# Fitting a minibinder to an Alistipes transcriptional regulator

The surface this binder covers is mostly helical. At one side, a proline, a leucine and a tryptophan form a nonpolar patch among charged neighbors. Beside it runs a short stretch that displays a tyrosine and a cluster of arginines. The target is a transcriptional regulator from Alistipes, possibly just one domain of it, and the binder is a helical protein of 93 residues.

Target sequence: MKHETSPEKRLAEWERLAEIIRRSGLSINAFALRIGLPRGENLYRIRRGANGISRDLAERIHARYPQYSIRWLLSGDEQE

Starting binder: LSKKIKKKLKKIGKNFVKKVKKAKKKIKSKKKLKKFIKLEFYKMSMAMYDILDGVELSDEEKDEIAEGYGLEFAEPVLKEFGLEDLLPELAIQ

In silico complex, binder last:
């Protein structure tokens, strides 16, 4: 079964990530370094729709930016 | 970047412009129109990246090319329709 994820879901995930990066004032690569990644490759894959936001990525973002819950990052649930 | 690949990227961009123009006539809600355009831009970017998949460039370079072509086609049509406030949302840092 090929990719089940719709473009709508991928866009929503990218929009959440892009907003966080925009608020940080950092480039994609600088943001990746800030949250403990060696480079922006994973983030570029999310931008192009190849990947969604993984649990590992959500945990890295939350650890550095606690204002963004892991649940909201993964699902877009604005509650909590 | 070969002339053949540039032609394919431009065709994808022109298709996006046609879809935006059609949607402007069909969708009356500005909020719904913007939502449709964001999705179509994302789809355009995915298609452009697919064209670049076989090209021997870094993923970062491919993203820059796809974004550049995408914005090149999006900017004029969005400005024509008074929707240029979308452009910062479509671009990435």
């Amino acid at each position: 079964m090929k990719h089940e994820t719709s473009p709508e879901k991928r866009l929503a995930e990218w929009e959440r990530l892009a907003e966080i990066i925009r608020r940080s004032g950092l480039s994609i690569n600088a943001f990746a370094l800030r949250i403990g990644l060696p480079r922006g490759e994973n983030l570029y894959r999310i931008r192009r729709g190849a990947n969604g936001i993984s649990r590992d990525l959500a945990e890295r973002i939350h650890a550095r930016y606690p204002q963004y819950s892991i649940r909201w990052l993964l699902s877009g649930d604005e509650q909590e | 970047l070969s002339k053949k690949i540039k032609k394919k990227l431009k065709k994808i961009g022109k298709n996006f412009v046609k879809k935006v123009k059609k949607a402007k006539k069909k969708i009356k809600s500005k909020k719904k129109l913007k939502k449709f355009i964001k999705l179509e831009f994302y789809k355009m970017s995915m298609a452009m990246y697919d064209i670049l998949d076989g090209v021997e460039l870094s993923d970062e370079e491919k993203d820059e090319i796809a974004e550049g072509y995408g914005l090149e086609f999006a900017e004029p049509v969005l400005k024509e329709f008074g929707l240029e406030d979308l452009l910062p949302e479509l671009a990435i840092q």

All the structures and effects described here come from computation, and none was measured in the lab.

At the start, the binder's second helix lies across the target's P7, R10, L11 and W14 and reaches R48, while its third helix faces the target's Y44, R47 and R48. Each trial makes several replacements in the binder and is compared with the working design, the best version found up to that point.

## Trial 1: Y42Q and I92T

Y42, on the binder's second helix, rests against the target's R10, L11, W14, R48 and G49 and hydrogen bonds to the backbone of I46 and G49. I92, in the binder's tail, touches the target's W14 and R47.

Replacing both is expected to hurt, and the pair is dropped. The variant has no reliable modelled placement on the target. Smaller, polar side chains probably cover the nonpolar patch poorly, though either replacement could be responsible.

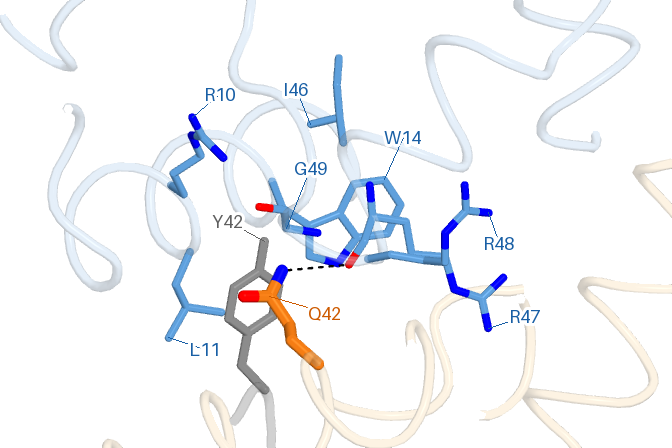
Y42Q beside the target's R10, L11, W14 and G49, with the old side chain in gray, the new one in orange and target residues in blue. The close-ups each come from a single predicted structure, whose polar contacts are dashed; the description keeps to bonds found in a majority of the models.

## Trial 2: D63A, Y69E, L83E and I92E

On the third helix, D63 lies against the target's Y44 and forms a salt bridge with R48. Y69 and L83 make no consistent target contact, while I92 meets the target's W14 and R47.

This set is predicted to diminish binding, so the working design stays. The model cannot settle on a position for the variant. Putting charges in place of three largely hydrophobic residues may disturb the binder's own packing as well as the interface.

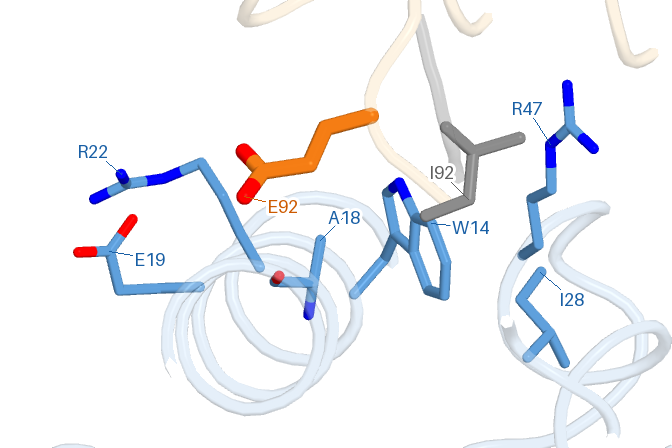
I92E, with the variant laid onto the earlier design's pose, near the target's W14, A18, E19 and R47.

## Trial 3: L39N and K43R

L39 sits against the target's P7, E8 and L11. K43, a turn further along the second helix, also touches that proline.

The pair is expected to hurt and is not kept. With the binding geometry uncertain, there are no new contacts to read. Arginine preserves lysine's charge and long stem, so the likelier problem is a short, polar asparagine facing proline and leucine.

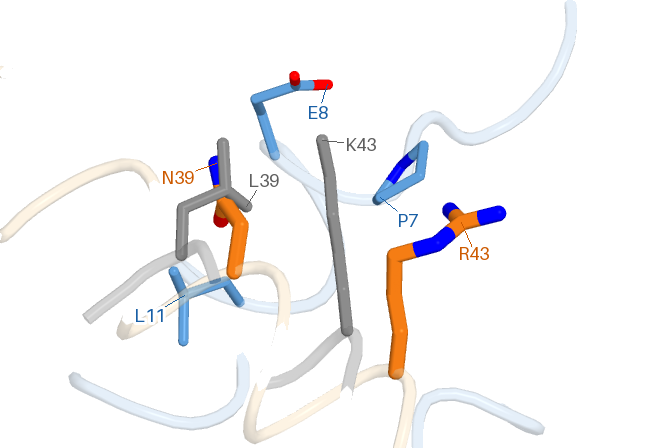
L39N and K43R next to the target's P7, E8 and L11.

## Trial 4: Y49L and E67A

The binder's Y49 leans on the target's R48 and hydrogen bonds to it. E67, on the third helix, forms a salt bridge with the target's R47.

Predicted binding diminishes, and both are discarded. No dependable arrangement of the complex emerges. Leucine and alanine can supply neither the hydrogen bond nor the charge, which plausibly loosens the hold on these arginines.

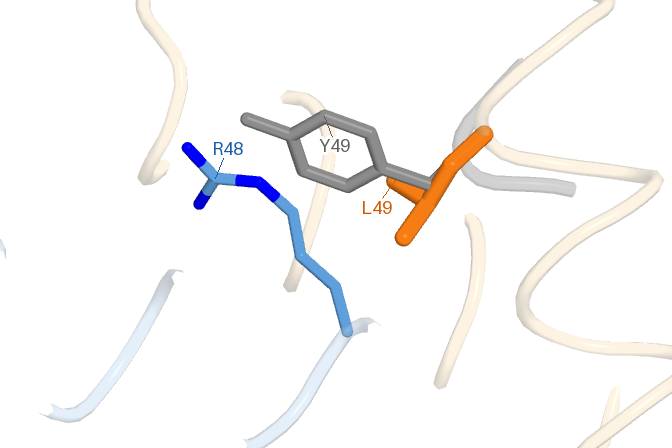
Y49L beside the target's R48.

## Trial 5: D59E and L90F

D59, early in the third helix, pairs with the target's R48 but also sits near the like charge of E41. L90, on the fourth helix, has no regular target contact.

Together they are predicted to boost binding, and both enter the working design. E59 is still near the target's E41, but it now lies along E41 and R45 and forms its salt bridge with R45. F90 just grazes the target's R47. Elsewhere, the binder's S45 gains a hydrogen bond to R48, and D63 comes against R47. Glutamate's extra carbon offers a likely explanation through added reach, although F90 may contribute.

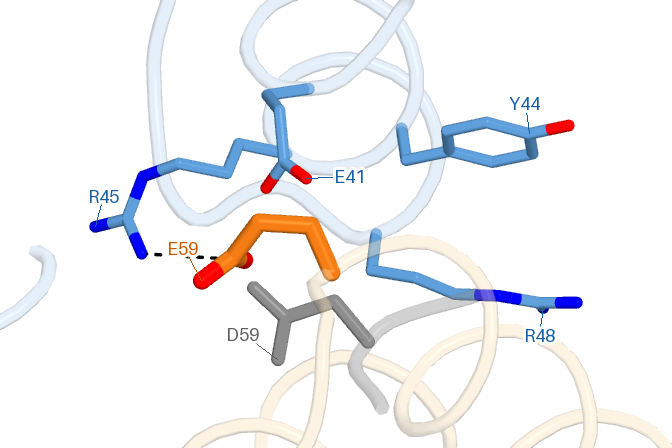
D59E among the target's E41, Y44, R45 and R48.

## Trial 6: K43R, E59N and E60L

K43 touches the target's P7, and E59 pairs with R45. In the working design, E60 rests on the target's Y44 and hydrogen bonds to N29.

These replacements are expected to hurt badly, and none is retained. The variant cannot be placed with confidence. Removing two neighboring acids probably weakens attraction to this arginine-rich surface, and leucine cannot make E60's hydrogen bond.

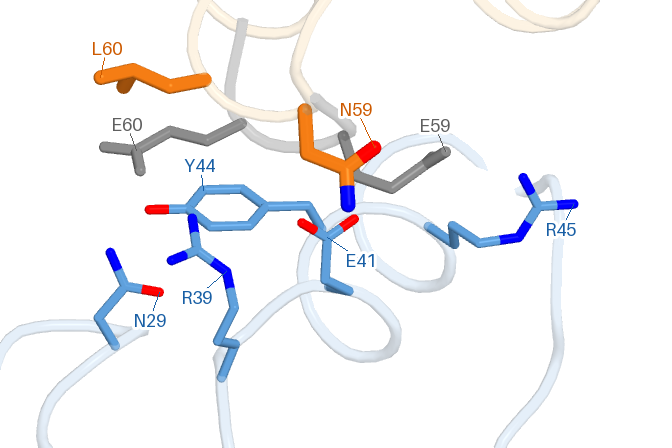
E59N and E60L, with the variant laid onto the earlier design's pose, near the target's N29, E41, Y44 and R45.

## Trial 7: L39I, D53H and F90W

L39 covers the target's P7, E8 and L11. D53, late in the second helix, only brushes the target's R45, and F90 does the same to R47.

The set is predicted to diminish binding sharply and is set aside. Its position on the target is unresolved. Isoleucine branches closer to the backbone than leucine, histidine removes a negative charge, and tryptophan adds bulk. Any of these could spoil the fit.

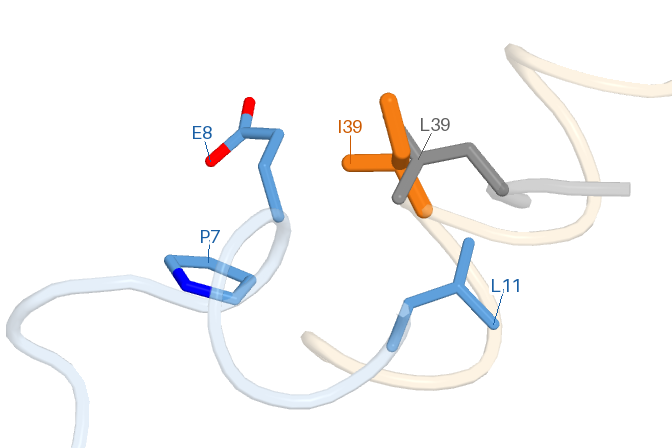
L39I facing the target's P7, E8 and L11.

## Trial 8: D53L and L83V

D53 makes only glancing contact with the target's R45, and L83, on the fourth helix, has no lasting contact.

The changes are expected to hurt, leaving the working design as it is. Neither new side chain engages the target, and the binder's E60 loses its hydrogen bond to N29. The contacts explain little, though an acid near arginines may be useful even without touching them closely.

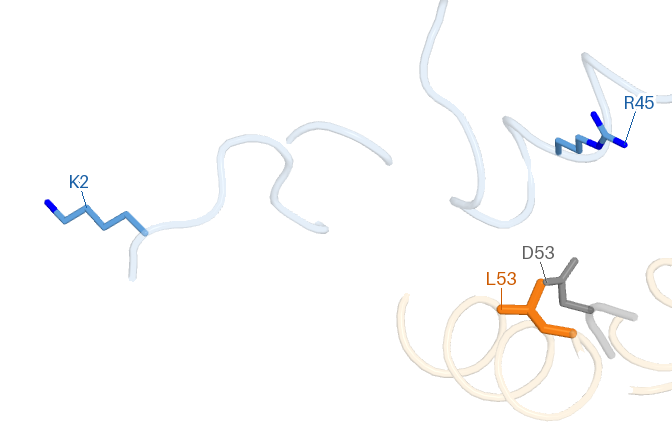
D53L with the target's K2 and R45.

## Trial 9: Y42F, E67D and L87A

Y42 lies against the target's R10, L11, W14, R47 and G49, with hydrogen bonds to the backbone of R10, I46 and G49. E67 bridges to the target's R47 and R48. L87, on the fourth helix, makes no steady contact.

This combination is expected to help, and all three are carried forward. F42 gives up the hydrogen bonds but occupies much the same site, touching the target's R48 in place of R47. D67 keeps both salt bridges and also nestles against R48, while A87 remains off the interface. The binder's K38 gains contact with L11, and E60 hydrogen bonds to Y44.

The ring seems to matter more than its hydroxyl, and the shorter acid may allow a closer fit, but their effects cannot be separated.

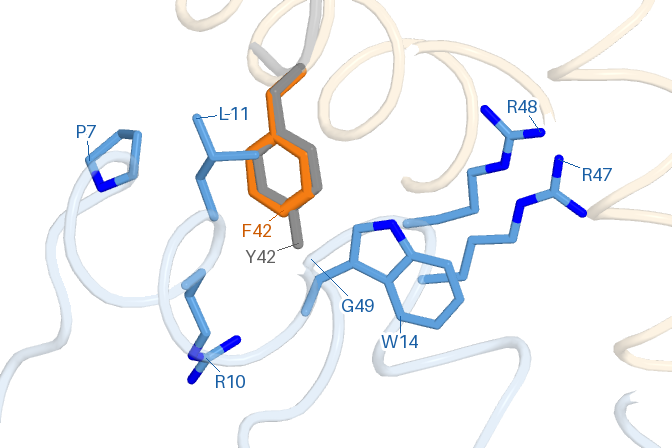
Y42F surrounded by the target's R10, L11, W14, R48 and G49.

## Trial 10: F42Y, E59L and D67A

F42 occupies the site around the target's L11 and W14. E59 pairs with the target's R45 and has a backbone hydrogen bond with E41, while D67 pairs with R47 and R48.

A large loss of binding is predicted, so nothing is adopted. The model finds no convincing placement. Tyrosine was accommodated in earlier working designs, which makes the loss of both acids the stronger suspect.

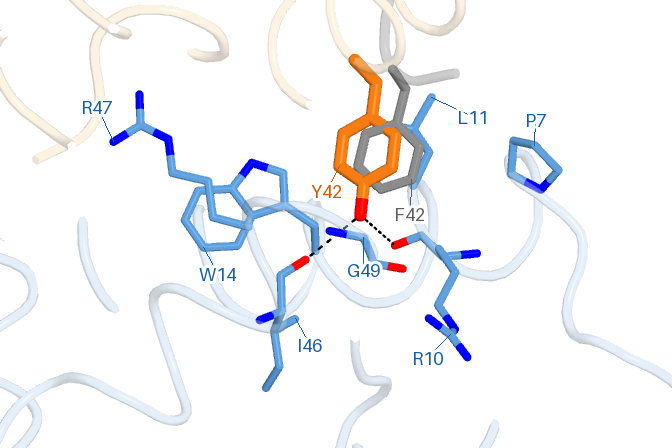
F42Y near the target's R10, L11, W14 and G49.

## Trial 11: D53L, V55E and D63A

D53 skims the target's R45, and V55, in the loop after the second helix, has no consistent contact. D63 now touches the target's Y44, R47 and R48, forming salt bridges with both arginines and a backbone hydrogen bond with R48.

The trio is expected to hurt and is not taken forward. A63 retains only the contact with Y44, and neither L53 nor E55 engages the target. The binder also loses contacts from K38 to L11, S45 to R48 and M46 to P7, while its E89 nears the like-charged E15. Stripping two acids from around the arginines is a plausible cause.

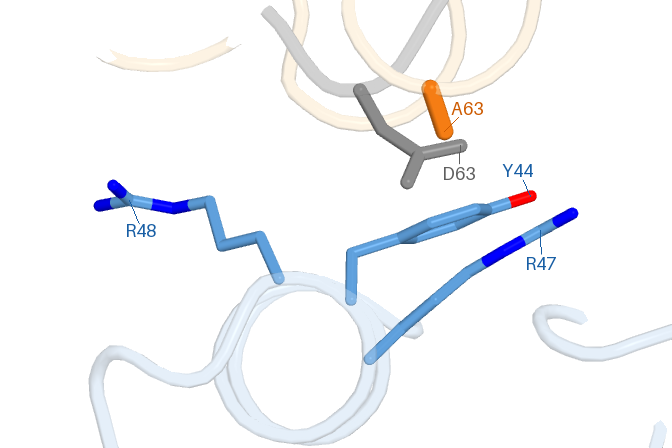
D63A opposite the target's Y44, R47 and R48.

## Trial 12: D53L and D63A

Here V55 stays in place. As before, D53 lightly touches the target's R45, and D63 engages Y44, R47 and R48.

The pair is predicted to diminish binding greatly and is dropped. A63 again touches only Y44, and L53 grazes R48. The binder's I92 picks up the target's I28, but K38 leaves L11 and E60 loses its hydrogen bond to Y44. Since only V55E separates this variant from the previous one, that glutamate appears to soften the loss, perhaps by restoring some negative charge.

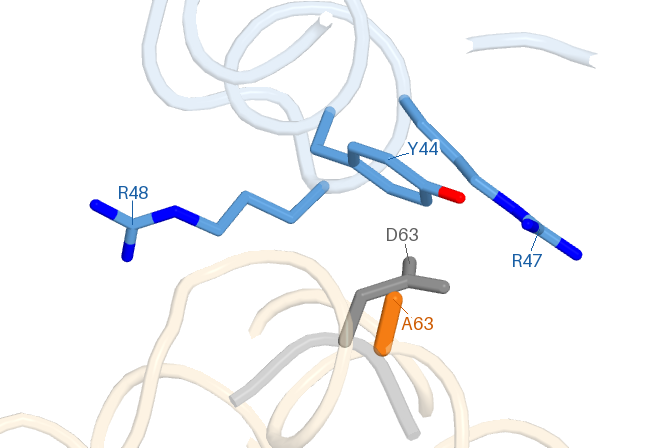
D63A with the target's Y44, R47 and R48.

## Trial 13: E59D and D67M

E59 lies along the target's E41 and R45, forming a salt bridge with the latter. D67 pairs with the target's R47 and R48.

Binding is predicted to diminish, and the working design keeps its residues. D59 loses the salt bridge but remains near E41's negative charge, and M67 scarcely reaches R47. The binder's F42 and S45 also let go of R48, and K38 of L11. One acid seems too short for its partner, while the other has lost its charge altogether.

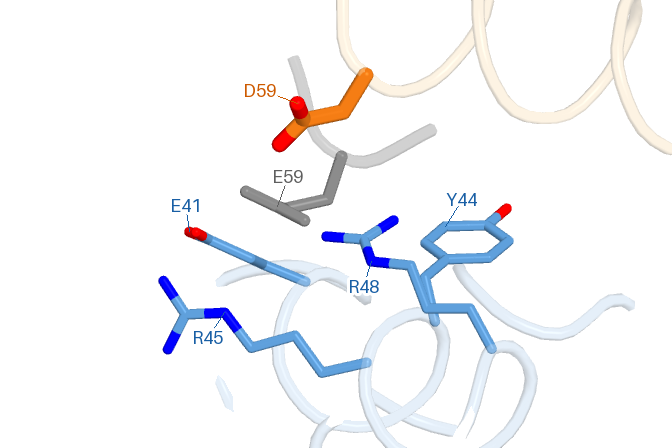
E59D near the target's E41, Y44, R45 and R48.

## Trial 14: S45Q, V55E, D63A and G68A

The binder's S45 hydrogen bonds to the target's R48, and D63 engages Y44, R47 and R48. V55 and G68 have no regular contact with the target.

The four together are predicted to boost binding and become part of the working design. A63 touches only Y44, and Q45, E55 and A68 make no steady contact. However, the target's R48 gains salt bridges with the binder's D53 and E59. F42 trades contact with W14 for P7, while K38 leaves L11 and Y49 leaves A50.

Unlike trials 11 and 12, this variant keeps D53, which may make D63 dispensable by taking over its arginine partner. Alanine in place of glycine could also steady the third helix. No single replacement can be credited.

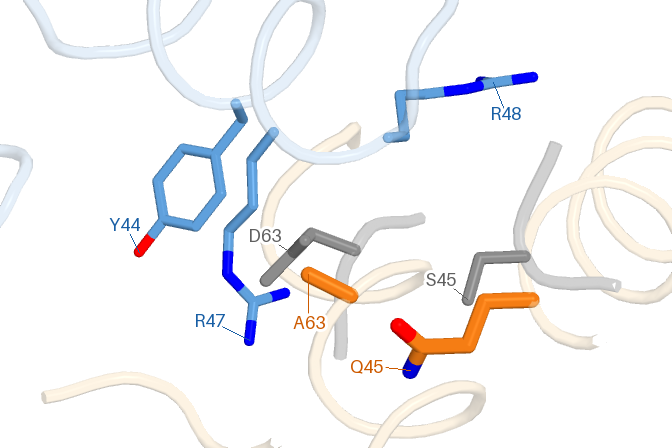
D63A and S45Q around the target's Y44, R47 and R48.

## Trial 15: F42Y, Q45N and A63S

F42 now touches the target's P7, R10, L11, R48 and G49. Q45 has no consistent target contact, and A63 rests on the target's Y44.

This set is expected to hurt considerably and is left behind. Y42 hydrogen bonds to the backbone of R47 and G49 but loses P7 and R48. S63 keeps Y44 and adds a hydrogen bond to R47, while N45 stays unengaged. The new bonds may not repay the lost packing, and asparagine and serine also tend to favor helices less than the residues they replace.

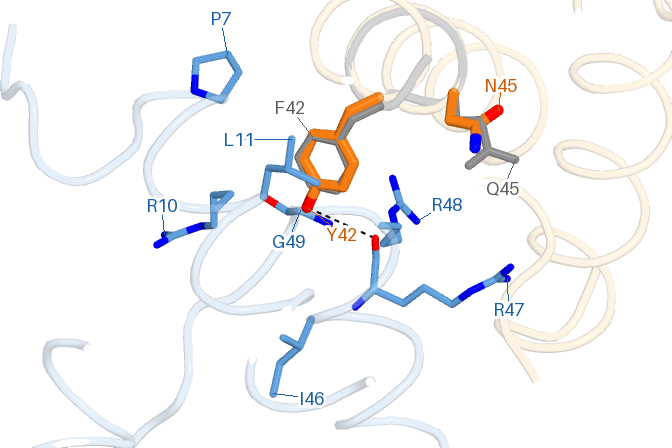
F42Y and Q45N near the target's P7, R10, L11, R47, R48 and G49.

## Trial 16: F42Y, E59D, A63D and F90L

All four positions return to their starting residues. Beforehand, F42 sits by the target's P7 and L11, E59 bridges to R45 and R48, A63 meets Y44, and F90 brushes R47.

The reversals are predicted to diminish binding steeply, and none is kept. The complex has no trustworthy modelled geometry. Residues that served in the starting design may no longer suit the rearranged interface.

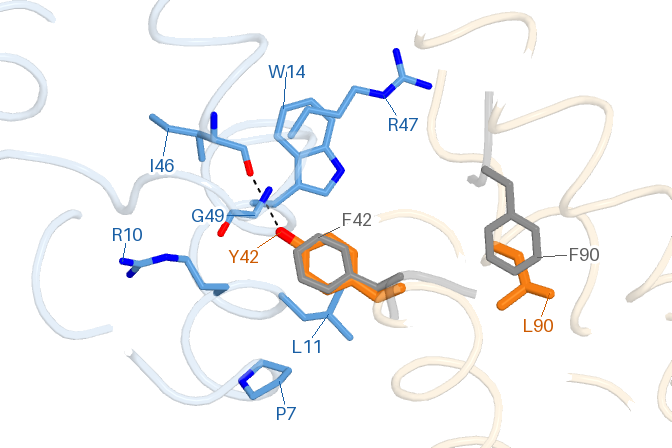
F42Y and F90L with the target's R10, L11, W14, R47 and G49.

## Trial 17: F36A and D53L

F36, on the second helix, makes no steady target contact. D53 now forms a salt bridge with the target's R48.

The pair is expected to hurt a great deal and is discarded. L53 only skims R48, A36 makes no contact, and the binder's F42 shifts from P7 to W14. The lost salt bridge is a likely cause, although removing a large ring at position 36 could also weaken the binder's fold.

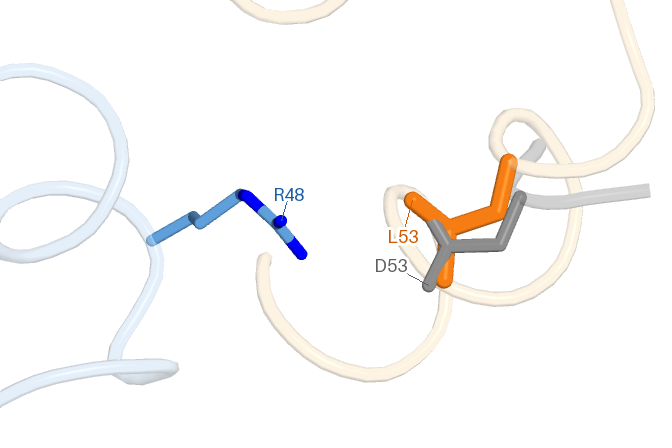
D53L beside the target's R48.

## Trial 18: Y49V, E59Q and D67P

All three old residues contact target arginines: Y49 leans on R48, E59 pairs with R45 and R48, and D67 pairs with R47.

Predicted binding diminishes markedly, so the working design stands. The variant's placement is uncertain. Glutamine has glutamate's length without its charge, valine lacks tyrosine's broad face, and proline both removes an acid and is liable to distort the helix.

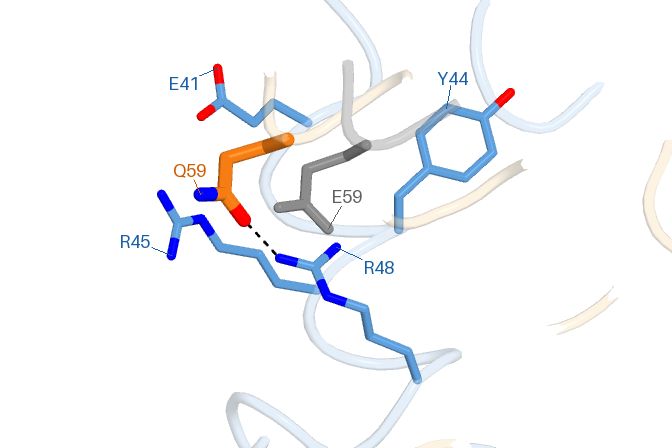
E59Q among the target's E41, Y44, R45 and R48.

## Trial 19: F42Y, D67K and I92E

F42 sits among the target's P7, R10, L11, R48 and G49. D67 forms a salt bridge with the target's R47, which I92 also touches.

These replacements are expected to hurt severely and are not adopted. K67 puts a positive charge next to R47, and E92 makes only faint contact with W14 and A18. Y42 bonds to the backbone of G49 but loses P7 and R48, and the binder's E59 loses its bridge to R45. Charge reversal at position 67 is the most obvious suspect, though it is not tested alone.

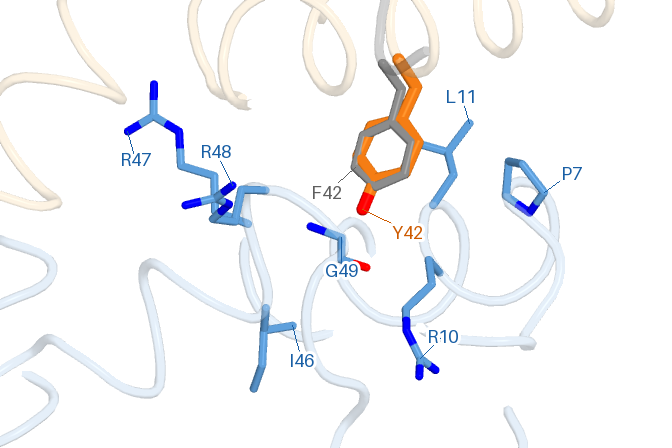
F42Y near the target's P7, R10, L11, R48 and G49.

## The resulting design

The best design is the one from trial 14. It carries Y42F, S45Q, V55E, D59E, D63A, E67D, G68A, L87A and L90F. Its interface is modelled with confidence, and it is predicted to bind far better than the starting design.

Final binder: LSKKIKKKLKKIGKNFVKKVKKAKKKIKSKKKLKKFIKLEFFKMQMAMYDILDGEELSEEEKAEIADAYGLEFAEPVLKEFGLEDLAPEFAIQ

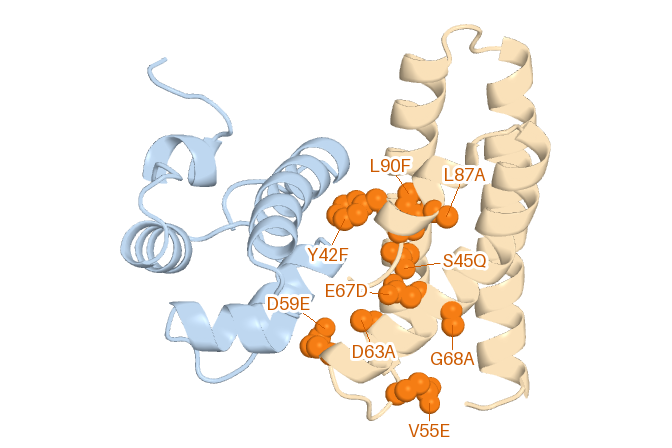
The whole final complex, with the target in pale blue, the binder in pale orange and side chains that differ from the start as orange spheres.

## What this target wants from a binder

The predictions favor nonpolar packing around the target's P7 and L11. The binder supplies it with leucine at 39 and phenylalanine at 42, supported by K43 and M46, while K38 pairs with the target's E15. Tyrosine can occupy position 42, but every set that restores it fares much worse.

Facing the target's arginines, the predictions favor acids of suitable length: aspartate at 53 for R48, glutamate at 59 for R45 and R48, and aspartate at 67 for R47. Around them, the binder's Y49 leans on R48, I92 touches R47, and E60 meets N29 and Y44. Alanine suits position 63 in the combination that retains D53.

The changes to avoid, on these predictions, are neutralizing or reversing the acids at 53, 59 and 67, shortening E59, and putting polar residues at 39 or 92 or a nonaromatic one at 42. Because replacements always come in groups, these preferences are firmest where different combinations point the same way, as they do for the acids facing the arginines.